The target is a PadR family transcriptional regulator from Staphylococcus.

Target sequence: MDSKLERRMFLGFIYIHILHHANEHPIYGSWMMDELRTHGYAMSAGTLYPLLHRMEDESLLVSEKTVVAGKQRKNYTITPFGEKMLEKSHQKLKEIVGEI

Starting minibinder sequence: SFLDDDQRLASSERALAFFEDVARYFYGNLRSAKRDVREARARAGGGDPSDPELRRARRRLRLLERFRDAHMGPMKSMARAERRKIREIRARQ

Co-folded model of the target and the binder:
Amino acid sequence: MDSKLERRMFLGFIYIHILHHANEHPIYGSWMMDELRTHGYAMSAGTLYPLLHRMEDESLLVSEKTVVAGKQRKNYTITPFGEKMLEKSHQKLKEIVGEI
Amino acid sequence: SFLDDDQRLASSERALAFFEDVARYFYGNLRSAKRDVREARARAGGGDPSDPELRRARRRLRLLERFRDAHMGPMKSMARAERRKIREIRARQ
């Protein structure tokens, strides 16, 4: 119960943070890891990259491949559905906390 | 996703309001959980650790405390960053 609920709270908060930045500009995996680290989150690539893929699968984000320094990089931007979810974000997080 | 300054201001103001609303809601729940433990402890005759109501109240408090310890610092840091962006945009206008 405790570790599963913690994971849901953590993922909900991180979803909202990712959506916020993807709404302001295109983002990519290493950029997002550095941003989270700046604020005190120690998130691995093994956690973040699957999360970005899931958010794309859920139609919250859309990606475009670009080439930077000869390597492919996925740039994510927010979708109209992602914008709607961002607007509802405080209610979603409150729902997770209320399940405690 | 290249926003002009008015759009960036609105985005940062919304993010800041979100962080502040979540913090108020969360700390309200934390205060309630602390009160519930005190009341359940009193009803259990000074804190029988096997009392079901007291165990449930303590578990809720522990989960909220773990959330606070993991997320409120980063959330405050993100709020400070958004306040800084708002100040910088307004200084240019």
């Amino acid at each position: 119960m405790d570790s599963k609920l913690e994971r849901r709270m953590f993922l909900g908060f991180i979803y909202i943070h990712i959506l916020h930045h993807a709404n302001e500009h295109p983002i990519y995996g290493s950029w997002m890891m550095d941003e989270l680290r700046t604020h005190g989150y120690a998130m691995s690539a093994g956690t973040l990259y699957p999360l970005l893929h899931r958010m794309e699968d859920e139609s919250l984000l859309v990606s475009e491949k670009t080439v930077v320094a000869g390597k492919q990089r996925k740039n994510y931007t927010i979708t109209p559905f992602g914008e709607k979810m961002l607007e509802k974000s405080h209610q979603k997080l409150k729902e997770i906390v209320g399940e405690i | 996703s290249f926003l002009d300054d008015d759009q960036r201001l609105a985005s940062s103001e919304r993010a800041l309001a979100f962080f502040e609303d979540v913090a108020r809601y969360f700390y309200g729940n934390l205060r309630s959980a602390k009160r519930d433990v005190r009341e359940a402890r009193a009803r259990a005759g000074g804190g029988d650790p096997s009392d079901p109501e007291l165990r449930r109240a303590r578990r809720r408090l522990r989960l909220l405390e773990r959330f606070r310890d993991a997320h409120m610092g980063p959330m405050k840091s993100m709020a400070r960053a958004e306040r800084r962006k708002i100040r910088e945009i307004r200084a240019r206008q």

All structures and changes in binding described here are computational predictions, and none has been checked by experiment.

The first candidate carries Y25D/H71V. In the starting binder, Tyr25 on helix 1 rests against target Lys94 and Val97, while His71 on helix 2 contacts target Phe10 and Tyr41 and hydrogen-bonds to the latter. Predicted affinity is lower, and the starting design remains the current lead. The complex cannot be modelled reliably, and the effects of the two mutations cannot be separated.

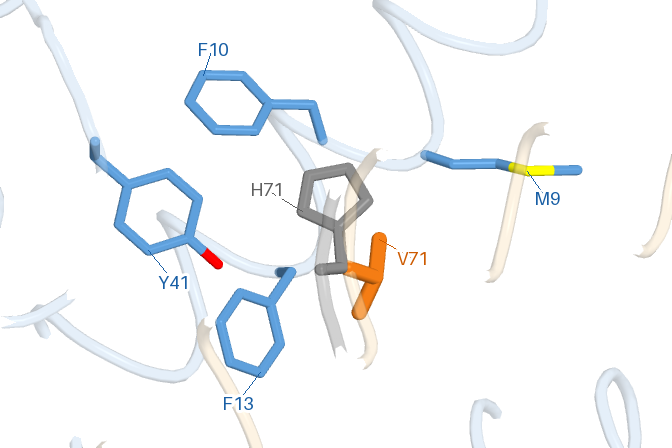
H71V near target Phe10, Phe13 and Tyr41, with the old side chain gray, the new one orange and target residues blue. Dashes in these pictures mark polar contacts in a single prediction; the text goes by what most predictions agree on, which may be fewer bonds.

R59H replaces a helix 2 arginine that only grazes target Asp2. This candidate is predicted to bind more tightly and becomes the current lead. His59 makes no persistent target contact, but binder Phe2 now lies against target Pro26 and Thr77. Any benefit may be indirect, since the contacts at position 59 do not explain it.

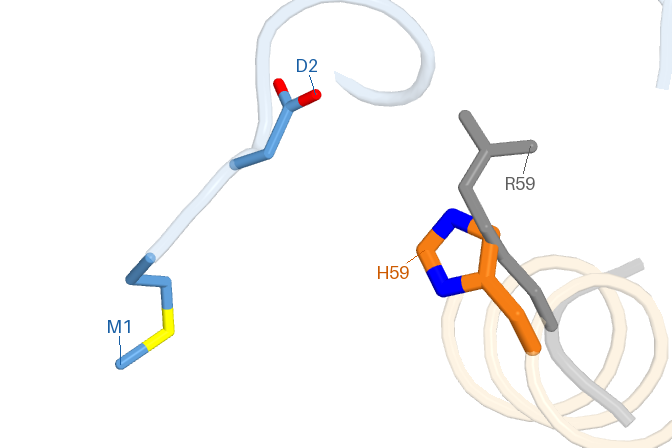
R59H beside target Met1 and Asp2.

Y25H puts a smaller, more polar ring in place of the tyrosine that meets target Lys94 and Val97. Predicted affinity is essentially unchanged, and the mutation is not kept. His25 has no lasting target partner, and binder Phe2 leaves target Thr77. The tyrosine's contacts therefore appear to contribute little.

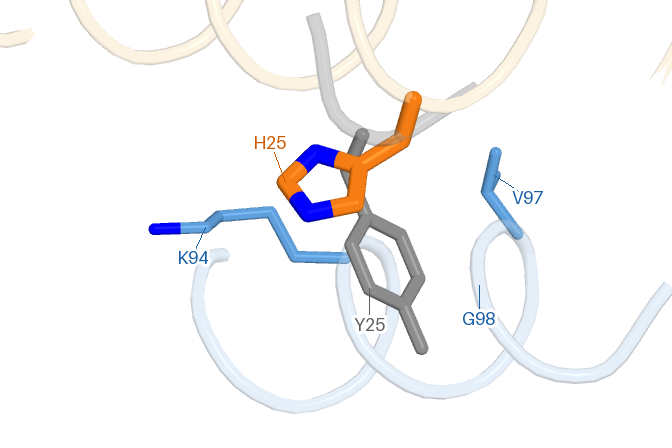
Y25H with target Lys94, Val97 and Gly98.

Y25F/H71N removes the hydroxyl from the ring facing target Lys94 and Val97 and substitutes an amide for the histidine at target Phe10 and Tyr41. The pair is strongly disfavored by the calculation. No dependable binding geometry emerges to show which mutation is responsible.

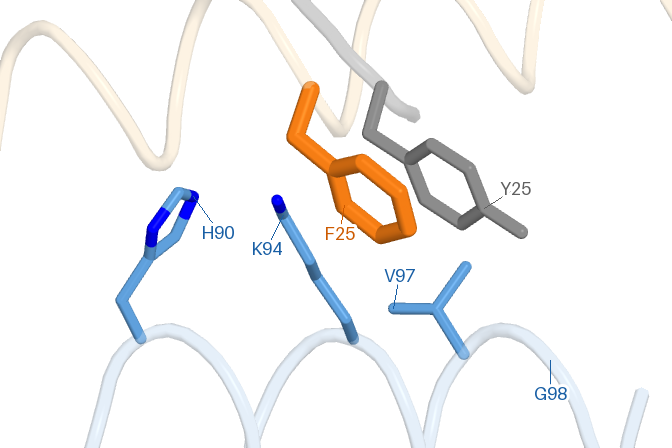
Y25F with target His90, Lys94 and Val97.

M78Y alters a helix 2 methionine nestled among target Phe13, His17, His39 and Tyr41. The candidate is predicted to bind much more weakly. Its placement on the target is uncertain, but a rigid, bulky ring probably cannot fit a space to which flexible methionine adapts.

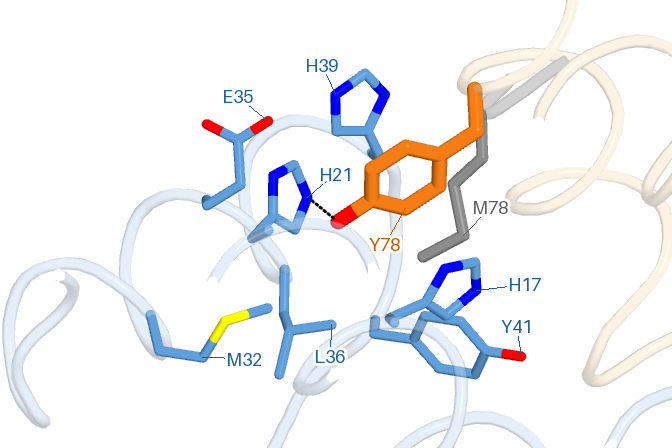
M78Y among target His17, His39 and Tyr41.

R14A truncates a helix 1 arginine that lightly brushes target Asn23 and His90. The mutation is predicted to weaken binding. Ala14 makes no sustained contact, although the arginine's contacts seem too marginal to explain the loss.

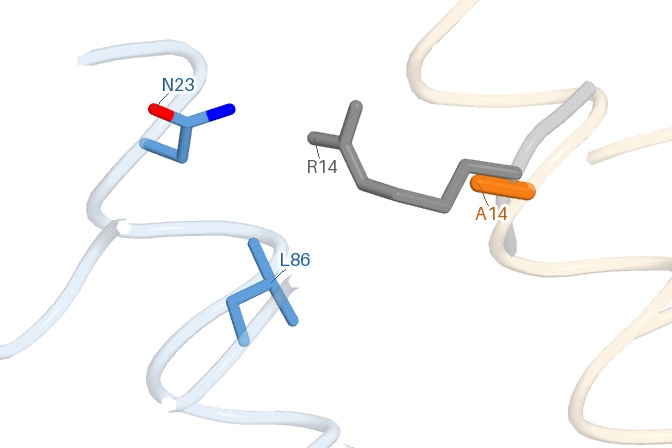
R14A near target Asn23 and Leu86.

E82S shortens a helix 2 glutamate that leans on and hydrogen-bonds to target His20, close to the like charge of target Glu24. Predicted affinity is far lower, with no well-defined complex. Serine removes the potential repulsion but is probably too short to reach His20.

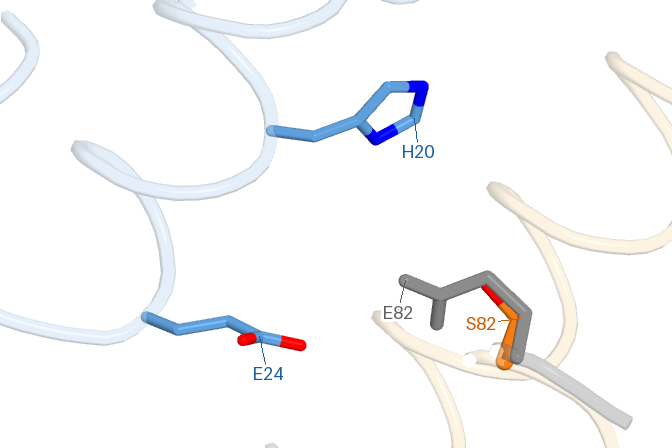
E82S facing target His20 and Glu24.

In F2Y/D21N, the original Phe2 lies in the binder's N-terminal loop against target Glu24, His25, Pro26 and Thr77. Asp21, on helix 1, touches target His90 and forms a salt bridge with target Lys94. The combination is predicted to destabilize the complex. Tyr2 disengages, while Asn21 contacts target Leu93 and Val97 instead. The added hydroxyl may suit the loop's site poorly, but neither mutation is tested alone.

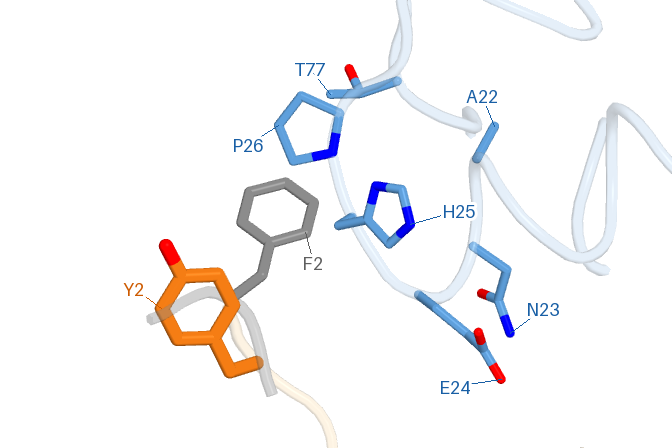
F2Y beside target Glu24, His25, Pro26 and Thr77.

F2W/K85R enlarges the same loop ring and replaces the helix 2 lysine that pairs with target Glu24. This candidate is predicted to bind more weakly. Arg85 preserves the salt bridge, but Trp2 finds no stable contact, and binder Glu82 no longer packs against target His20. As with tyrosine, a larger ring at position 2 may fit poorly, though Arg85 could also contribute.

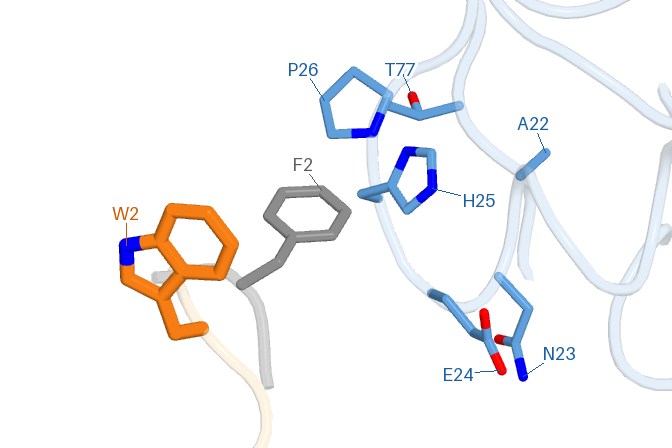
F2W beside target Glu24, His25, Pro26 and Thr77.

E82A reduces the glutamate that hydrogen-bonds to target His20 to a methyl side chain. The mutation is predicted to weaken binding greatly, and no reliable bound arrangement results. Together with E82S, this suggests that reaching His20 matters more than relieving repulsion from target Glu24.

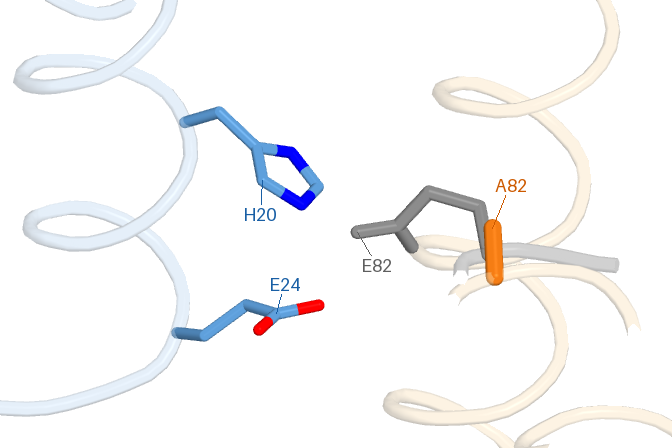
E82A facing target His20 and Glu24.

F2T/H71V introduces small branched side chains in place of two rings, one at target Glu24, His25, Pro26 and Thr77 and the other at target Phe10 and Tyr41. Predicted affinity is much lower. The binder cannot be placed with confidence, plausibly because two separate contact patches are disturbed at once.

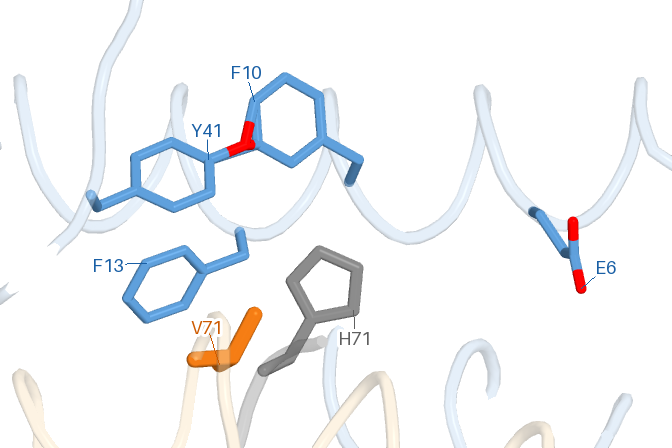
H71V with target Glu6, Phe10, Phe13 and Tyr41.

D21A/F26L changes two helix 1 residues: Asp21, which contacts target His90 and pairs with target Lys94, and Phe26, which touches target Val97. The pair is predicted to stabilize the complex and joins R59H in the current lead. Ala21 still meets His90, Leu26 has no consistent target contact, and binder Arg14 gains one with target Leu86. The salt bridge is apparently dispensable. Alanine's greater helix propensity may help, but the gain cannot be assigned to either mutation.

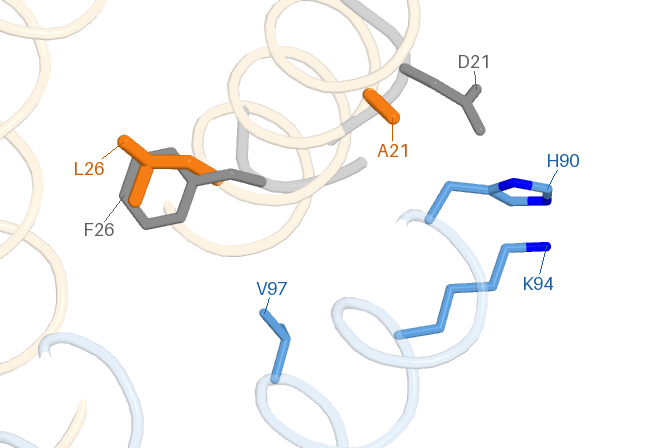
D21A/F26L with target His90, Lys94 and Val97.

H71I places an aliphatic side chain where histidine contacts target Phe10 and hydrogen-bonds to target Tyr41. It is disfavored by the calculation. Ile71 touches only target Phe13, and binder Arg14 loses target Leu86. Hydrophobic bulk alone seems a poor substitute for a polar ring in this aromatic patch.

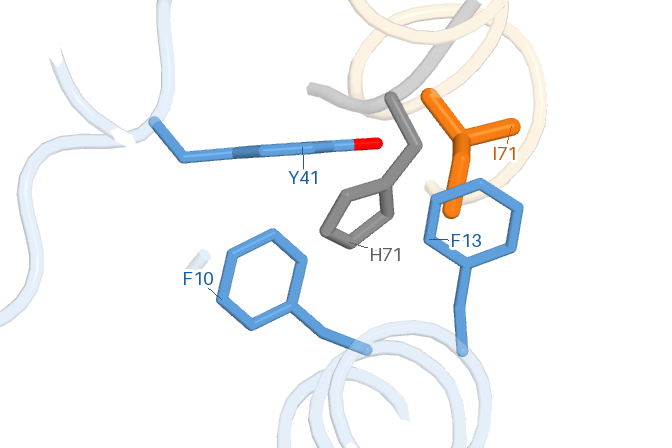
H71I among target Phe10, Phe13 and Tyr41.

F19L exchanges a helix 1 phenylalanine that rests on target Phe13. The candidate is predicted to bind about as tightly as the current lead, which is retained. Leu19 maintains the contact, although binder Arg14 again leaves target Leu86. A nonpolar side chain appears sufficient here, even without a ring.

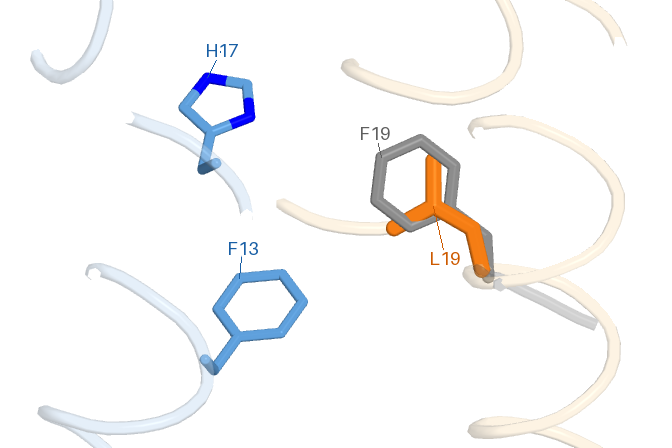
F19L near target Phe13 and His17.

H71N, now made alone, replaces the histidine lying against target Phe10 and Tyr41. Predicted affinity is lower. Asn71 keeps both the packing and the hydrogen bond with Tyr41 but loses Phe10, and the contact between binder Arg14 and target Leu86 is absent. The hydrogen bond thus seems insufficient, and histidine probably suits the site because it engages both aromatic residues.

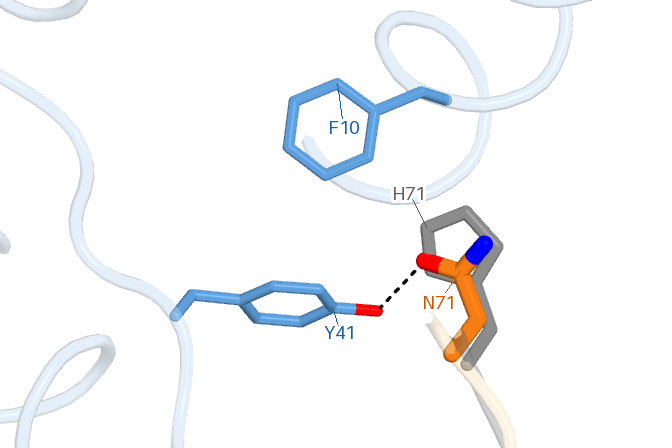
H71N with target Phe10 and Tyr41.

Y25I substitutes a branched aliphatic residue for the tyrosine, which in the current lead touches only target Lys94. The mutation is predicted to strengthen binding substantially and is carried forward. Ile25 contacts both target Lys94 and Val97. Binder Asn29 and Arg60 gain hydrogen bonds to the backbone of target Val97 and Ile100, respectively, and binder Phe18 reaches target Lys94. Binder Arg14, Phe18 and Val22 give up contacts with target Leu86, Ser89 and Leu93, respectively. A compact nonpolar side chain may let the binder settle against the target's C-terminal end in a way that tyrosine and histidine do not.

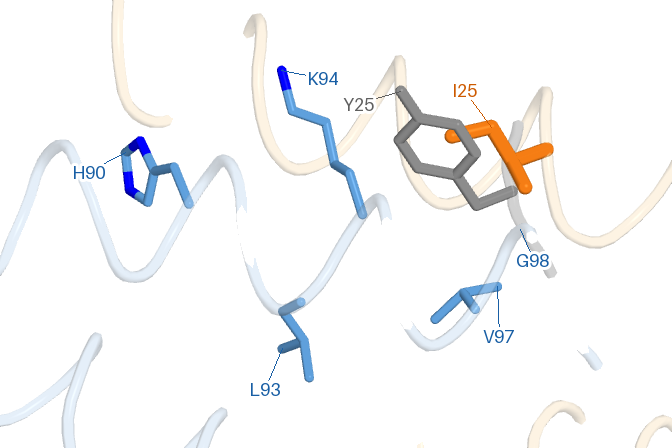
Y25I with target Leu93, Lys94, Val97 and Gly98.

F18Y/L64V adds a hydroxyl to helix 1 Phe18, which contacts target Phe13, Ile16, His90, Leu93 and Lys94, and shortens helix 2 Leu64, which meets target Ile100. Predicted affinity is about the same, so the current lead stands. Tyr18 loses Phe13 and Leu93, while Val64 retains Ile100. Elsewhere, binder Ala15 and Leu26 gain target His20 and Val97, respectively, and binder Met78 loses target Tyr41. These shifts may roughly cancel.

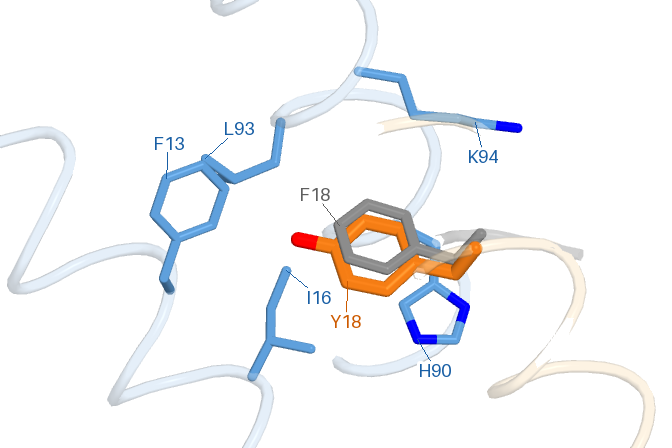
F18Y among target Phe13, Ile16, His90, Leu93 and Lys94.

L63H/E82K alters a helix 2 leucine lying against target Glu6 and Ile100 and reverses the charge of the glutamate bonded to target His20. The pair is predicted to destabilize the complex markedly. His63 keeps only Ile100, whereas Lys82 preserves the His20 interactions and adds a salt bridge to target Glu24. These contacts do not readily explain so large a loss. A polar ring may be costly at position 63, but neither mutation is isolated.

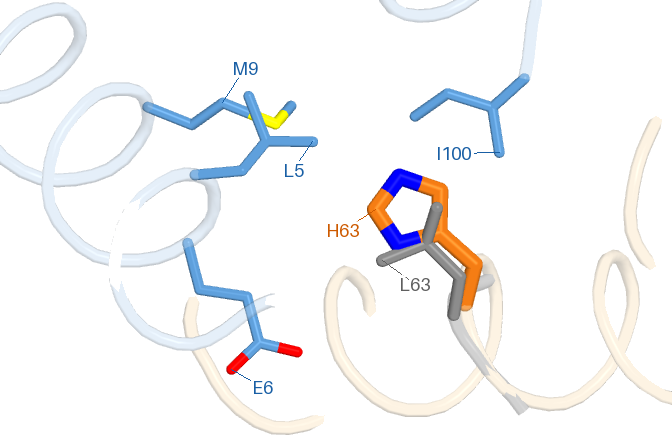
L63H near target Leu5, Glu6, Met9 and Ile100.

R66N replaces a helix 2 arginine that lies along target Glu6 and forms a salt bridge with it. The calculation shows no clear preference, and the mutation is not adopted. Asn66 hydrogen-bonds to Glu6, which may compensate for the lost charge pair.

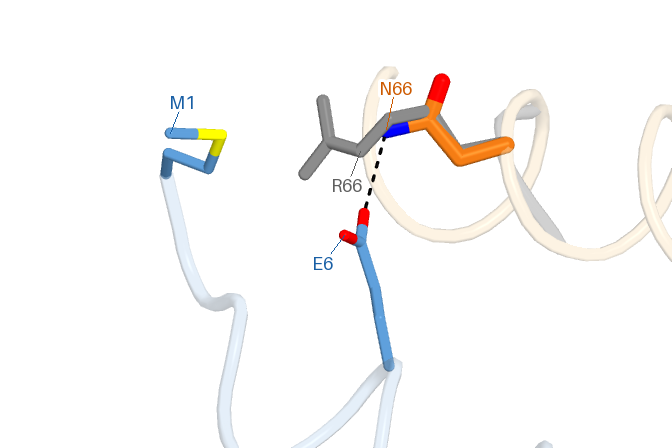
R66N beside target Met1 and Glu6.

The best design in the series carries D21A/Y25I/F26L/R59H. It is predicted to bind far more tightly than the starting design, through a confidently modelled interface.

Final sequence: SFLDDDQRLASSERALAFFEAVARILYGNLRSAKRDVREARARAGGGDPSDPELRRARHRLRLLERFRDAHMGPMKSMARAERRKIREIRARQ

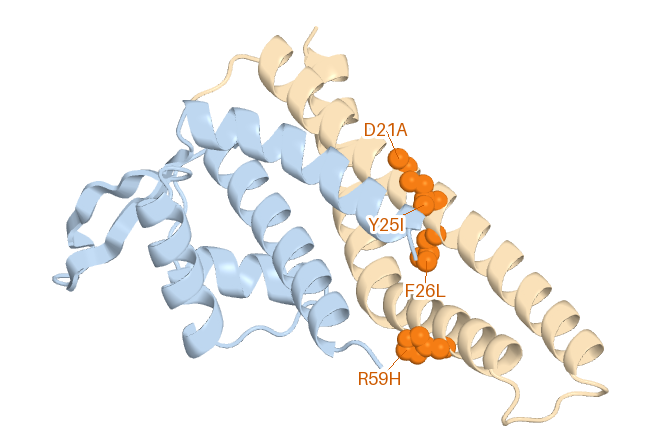
The final complex, with the target pale blue, the binder pale orange and the D21A/Y25I/F26L/R59H side chains as orange spheres.

The predictions favor a binder whose helix 2 fits the target's aromatic and histidine-rich surface: His71 against target Phe10 and Tyr41, flexible Met78 among target His17, His39 and Tyr41, and Glu82 reaching target His20. On helix 1, they favor compact, nonpolar Ile25 against target Lys94 and Val97, accompanied by hydrogen bonds from binder Asn29 and Arg60 to the target backbone. Binder Phe18 supplies broad packing, and Phe2 covers target Pro26 and Thr77. Ala21 and Leu26 are favored as a pair, and His59 is favored without making a direct contact.

The binder tolerates leucine at 19, asparagine at 66, and tyrosine at 18 combined with valine at 64. The calculations argue against tyrosine at 78, short side chains at 82, alanine at 14, isoleucine or asparagine at 71, L63H/E82K, and every tested combination that replaces Phe2. Overall, predicted affinity appears to depend more on side-chain fit than on gaining or keeping a salt bridge.